Biochemist: An isoleucine on a target loop sits among several side chains of the starting binder. What protein is it part of?

Structural biologist: A TonB C-terminal domain-containing protein from an unclassified Sphingomonas. All structures and binding effects here are computed, not measured.

Biochemist: The target sequence is: MICSMIAPALLAAACAELPPQPVTAGVRLHHWTRTGPLRLRADKVVEDSRCPMNARCIHAGRAIVRVTIRDGRKPRSLDLTLGEPARVGGWTVTLVAVSPEKMAGQQRPPAPYRFAFQVSR

The starting 68-residue minibinder is: GIDFSNANNIIAFPRKDGSYLVYPATDDEAEKRRMLEEGLAYFRREGDERAIRRVEETLASGDYAFFQ

What do Ala7Pro, in a binder loop, and Arg54Glu, in its second helix, do together?

Structural biologist: The predicted effect is positive, making this the current lead. Pro7 keeps alanine's contact with target Asn54. Binder residue 54 stays against target His59 but leaves Ile58, shifting its hydrogen bond from that residue's backbone to Ala60's. Binder Phe67 gains contact with target Cys57, Ile58 and His59. Glutamate may suit this arginine-rich site, but neither mutation is isolated.

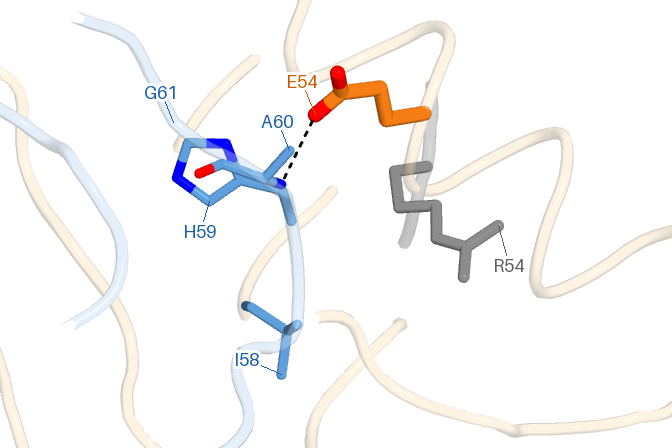
Arg54Glu beside target Ile58, His59 and Ala60, with the old side chain gray, the new one orange and target residues blue. The close-ups each come from a single predicted structure, whose polar contacts are dashed; the text counts only contacts that most of the models share.

Biochemist: What about Phe66Gln, in the binder's tail?

Structural biologist: That mutant is far inferior by the score. The phenylalanine rests on target Cys57 and Ile58, whereas glutamine only grazes them, and binder Phe67 loses its hold on Cys57. A polar amide probably covers this hydrophobic patch poorly.

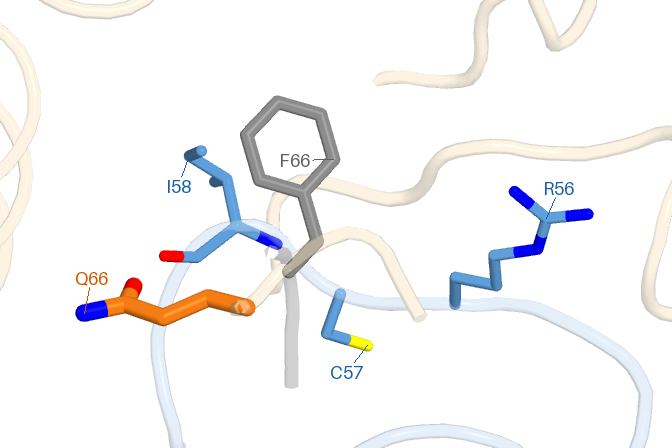
Phe66Gln with target Arg56, Cys57 and Ile58.

Biochemist: And Phe66Glu?

Structural biologist: The predicted effect is strongly negative. The complex has no reliable placement, so I cannot describe new contacts. Losing the ring that covers target Cys57 and Ile58 is a plausible cause.

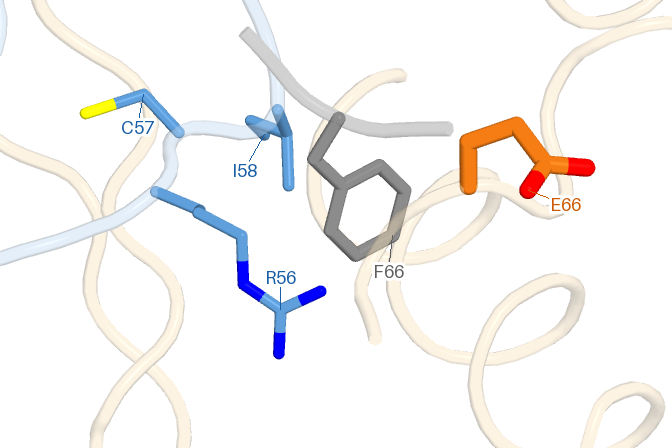
Phe66Glu, overlaid on the earlier design's pose, with target Arg56, Cys57 and Ile58.

Biochemist: How does Ile10Val fare, in the binder's first strand?

Structural biologist: It is superior by the score and becomes the current lead. Both residues touch target Ala55 and pair backbone to backbone with Arg56, but now binder Pro7 does so too. Trimming one carbon may let the preceding loop settle closer.

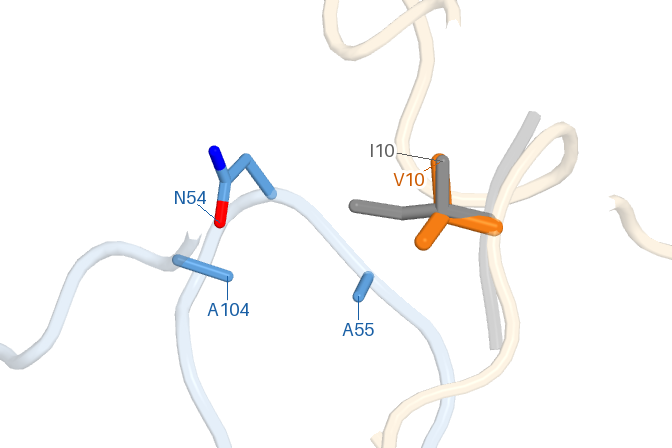
Ile10Val with target Asn54, Ala55 and Ala104.

Biochemist: And Val22Leu, in the second strand?

Structural biologist: Its predicted effect is positive, so Leu22 joins the current lead. Valine hardly reaches target Ala104, while leucine lies against it. The extra length seems to close a small hydrophobic gap.

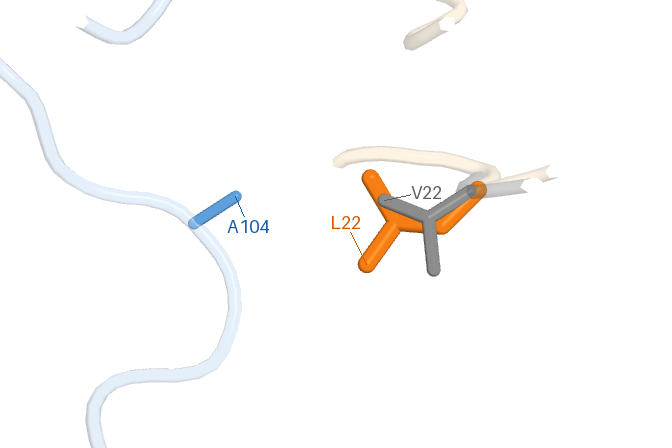
Val22Leu with target Ala104.

Biochemist: What happens with Gln68Trp, at the binder's C-terminus?

Structural biologist: By the score, it is much inferior. Tryptophan touches target Arg56 as glutamine does, but binder Ile11 leaves Arg56, binder Phe43 leaves target Ile58, and binder Arg50 loses its salt bridge to target Glu84. The bulky ring may shift the binder.

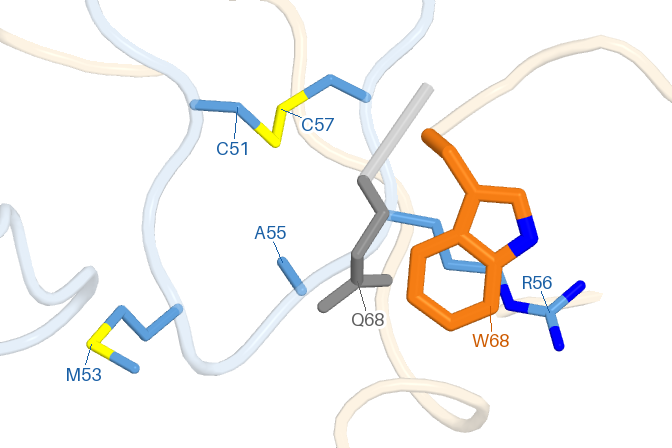
Gln68Trp with target Met53, Ala55, Arg56 and Cys57.

Biochemist: Suppose Ala12Met, in the first strand, comes with Phe43Leu, in the first helix?

Structural biologist: The pair has a large negative predicted effect. Met12 keeps alanine's backbone bonds and contact with target Pro52, adding Ala55, Cys57 and Ala104. However, binder Tyr20 and Leu22 come off Ala104, suggesting crowding. Leu43 retains target His59 but loses Ile58. Either mutation could be responsible.

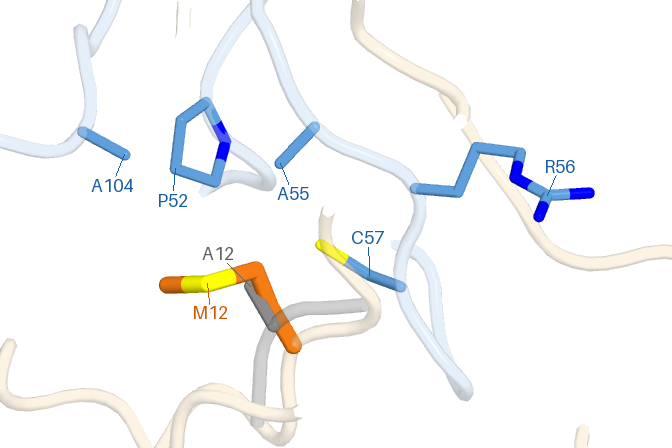
Ala12Met with target Pro52, Ala55, Cys57 and Ala104.

Biochemist: What about Val10Ile with Gln68Met?

Structural biologist: This mutant is inferior by the score, by a wide margin. Ile10 keeps valine's contacts, but binder Pro7 loses its backbone pairing with target Arg56, consistent with the earlier comparison at position 10. Met68 trades glutamine's packing on Arg56 for a backbone hydrogen bond. Its share of the decline is unclear.

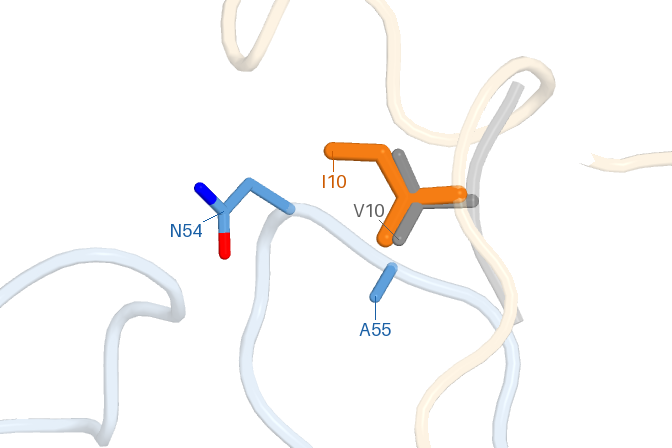
Val10Ile with target Asn54 and Ala55.

Biochemist: And Asn8Trp, in the loop before the first strand?

Structural biologist: The predicted effect is heavily negative. Asparagine hydrogen-bonds to target Arg56; tryptophan lies against it and bonds through its own backbone. Binder Gln68 loses Arg56, and binder Phe43 and Val55 lose target Ile58. A small polar residue seems easier to accommodate.

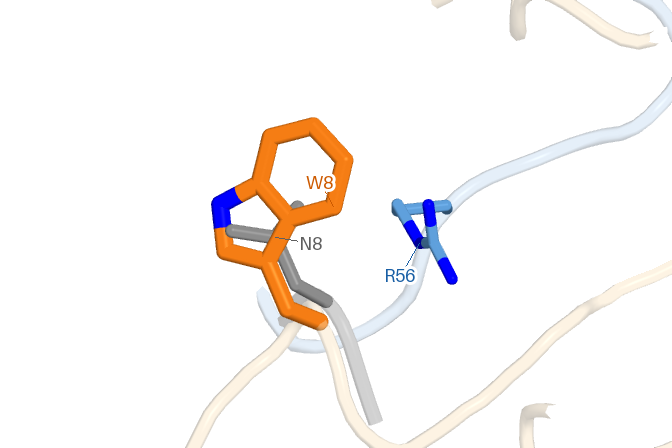
Asn8Trp with target Arg56.

Biochemist: How about Gly18Arg, where the second strand begins?

Structural biologist: The score rates it far inferior. Arginine reaches target Asp48 and hydrogen-bonds to Tyr113, but glycine's backbone bond to target Lys102 disappears, as does the bond from binder Glu54 to target Ala60. Glycine may allow a backbone shape that arginine resists.

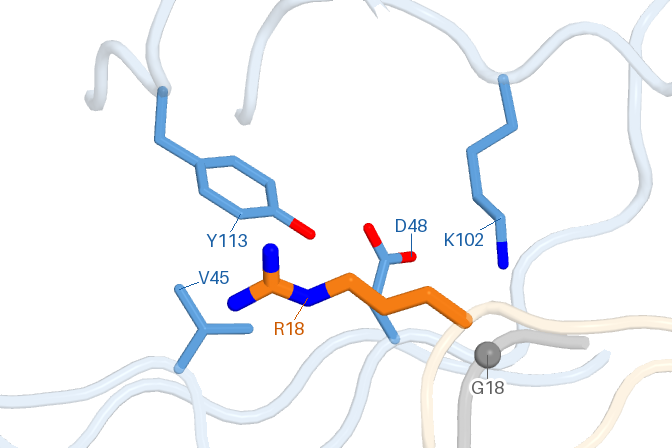
Gly18Arg with target Asp48, Lys102 and Tyr113.

Biochemist: What does Phe67Ile do in the tail?

Structural biologist: It has a strongly negative predicted effect. Phenylalanine pairs with the backbone of target Cys57 and spans Cys57 through Ala60, whereas isoleucine makes no stable contact. Both are hydrophobic, so the ring's reach and flat shape probably matter.

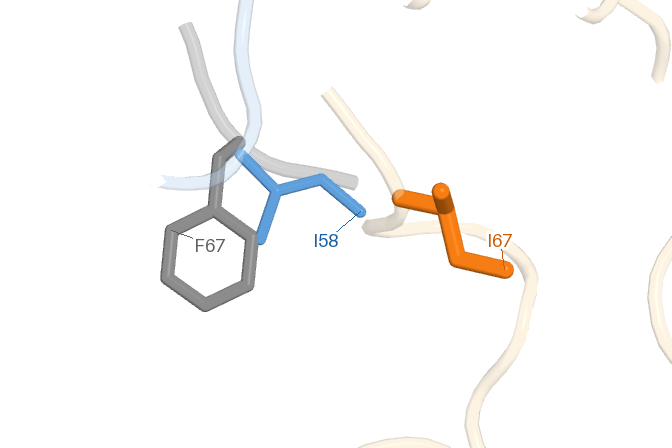
Phe67Ile with target Ile58, the old binder overlaid on the new pose.

Biochemist: And Arg15Trp, in the first strand?

Structural biologist: That is greatly inferior by the score. Both side chains merely brush target Ser49. Elsewhere, binder Ile11 loses target Arg56 and binder Val55 loses target Ile58, but the contacts at position 15 don't explain why.

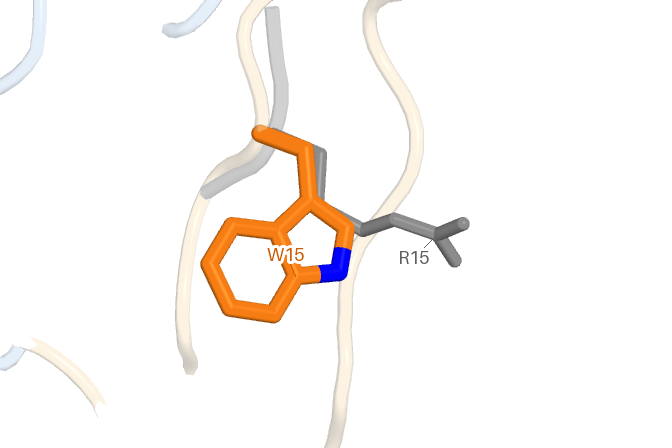
Arg15Trp, with no target residue near enough to draw.

Biochemist: What comes of Ala12Ile plus Glu54Asp?

Structural biologist: A large negative effect is predicted. Asp54 preserves glutamate's contacts, and Ile12 adds target Ala55 and Cys57. Yet binder Gly18 and Tyr20 lose their hydrogen bonds to target Lys102, and Tyr20 also loses its bond to the backbone of target Arg50. Like methionine, isoleucine may push the second strand away, though neither appears alone.

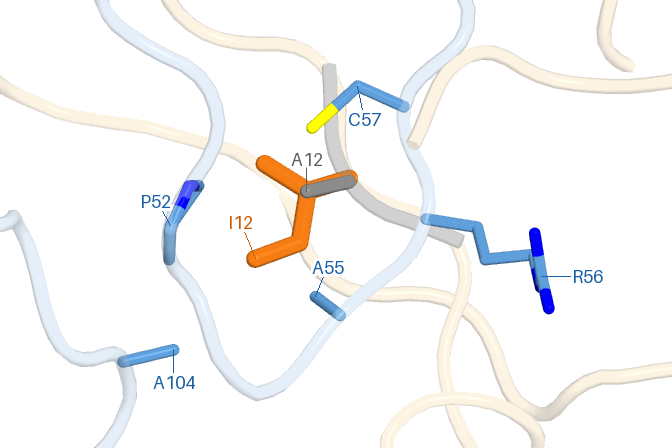
Ala12Ile with target Pro52, Ala55, Cys57 and Ala104.

Biochemist: What about Asn6His, in the N-terminal loop?

Structural biologist: It is inferior by the score. Either residue scarcely meets target Asn54. Binder Arg50 swaps its salt bridge to target Glu84 for a bond to the Gly61 backbone, and the tail loses some packing. Any effect looks indirect.

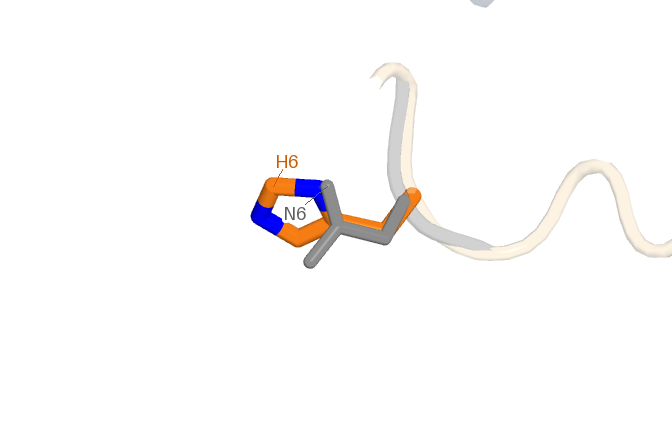
Asn6His, with no target residue close enough to show.

Biochemist: And Asn8Trp combined with Phe66Asp?

Structural biologist: Together, their predicted effect is sharply negative. Trp8 touches target Arg56 without asparagine's hydrogen bond. Asp66 has no lasting contact where phenylalanine covers target Arg56, Cys57 and Ile58. That fits the other polar replacements at 66, but Asn8Trp is already costly alone.

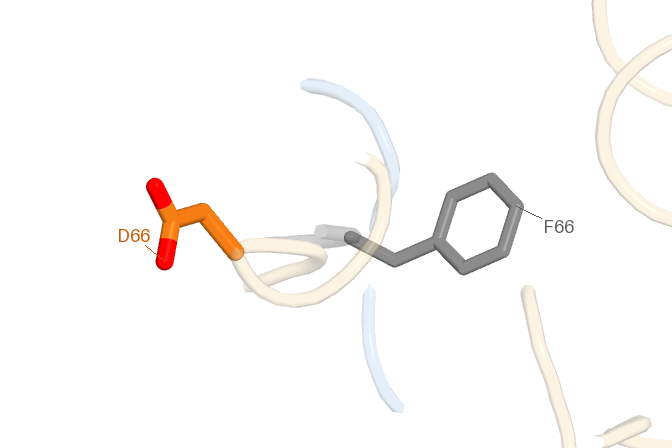
Phe66Asp, with the old binder overlaid on the new pose and no target residue in drawing range.

Biochemist: How does Pro7Met compare?

Structural biologist: The predicted effect is about neutral, so the current lead keeps proline. Methionine preserves the contacts with target Asn54 and Ala55 and the backbone pairing with Arg56. It also lies against Arg56, while binder Gln68 lets go, perhaps an even trade.

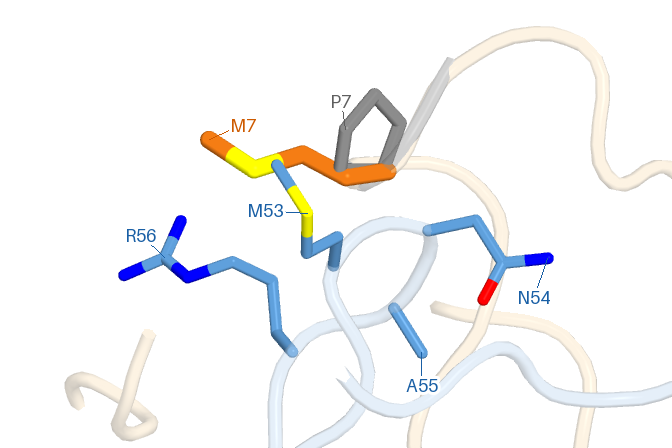
Pro7Met with target Asn54, Ala55 and Arg56.

Biochemist: Which design is best overall?

Structural biologist: The one carrying Ala7Pro, Ile10Val, Val22Leu and Arg54Glu. It is far superior to the start by the score, with a confidently predicted interface.

Its sequence is: GIDFSNPNNVIAFPRKDGSYLLYPATDDEAEKRRMLEEGLAYFRREGDERAIREVEETLASGDYAFFQ

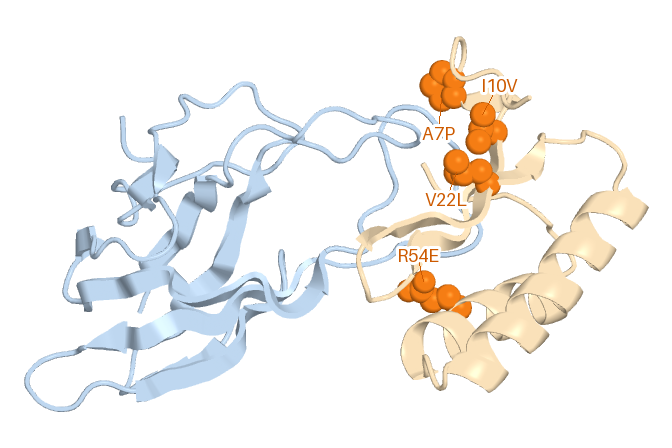
The final complex, with the target pale blue, the binder pale orange and side chains differing from the start as orange spheres.

Biochemist: So what does this target want from a binder?

Structural biologist: The predictions favor backbone pairing along target Arg56 to Ile58, through binder positions 7, 10, 12 and 67, with hydrophobic cover around Ile58 and His59. Phenylalanines at binder 66 and 67 supply that cover, alongside Phe13, Leu36, Phe43 and Val55.

On the binder's strands, they favor valine at 10, leucine at 22 to reach target Ala104, and probably a small alanine at 12. Binder Gly18 and Tyr20 hold target Lys102. Modest polar residues suit binder positions 8 and 68 beside target Arg56, while 7 accepts proline or methionine. Binder Glu54 fits by target Ala60, though its own contribution is uncertain.

They disfavor polar replacements at binder 66, isoleucine at 67, arginine at 18, histidine at 6 and tryptophan at 8, 15 or 68. In these models, the extra contacts of a larger side chain often come at the expense of those its neighbors already make.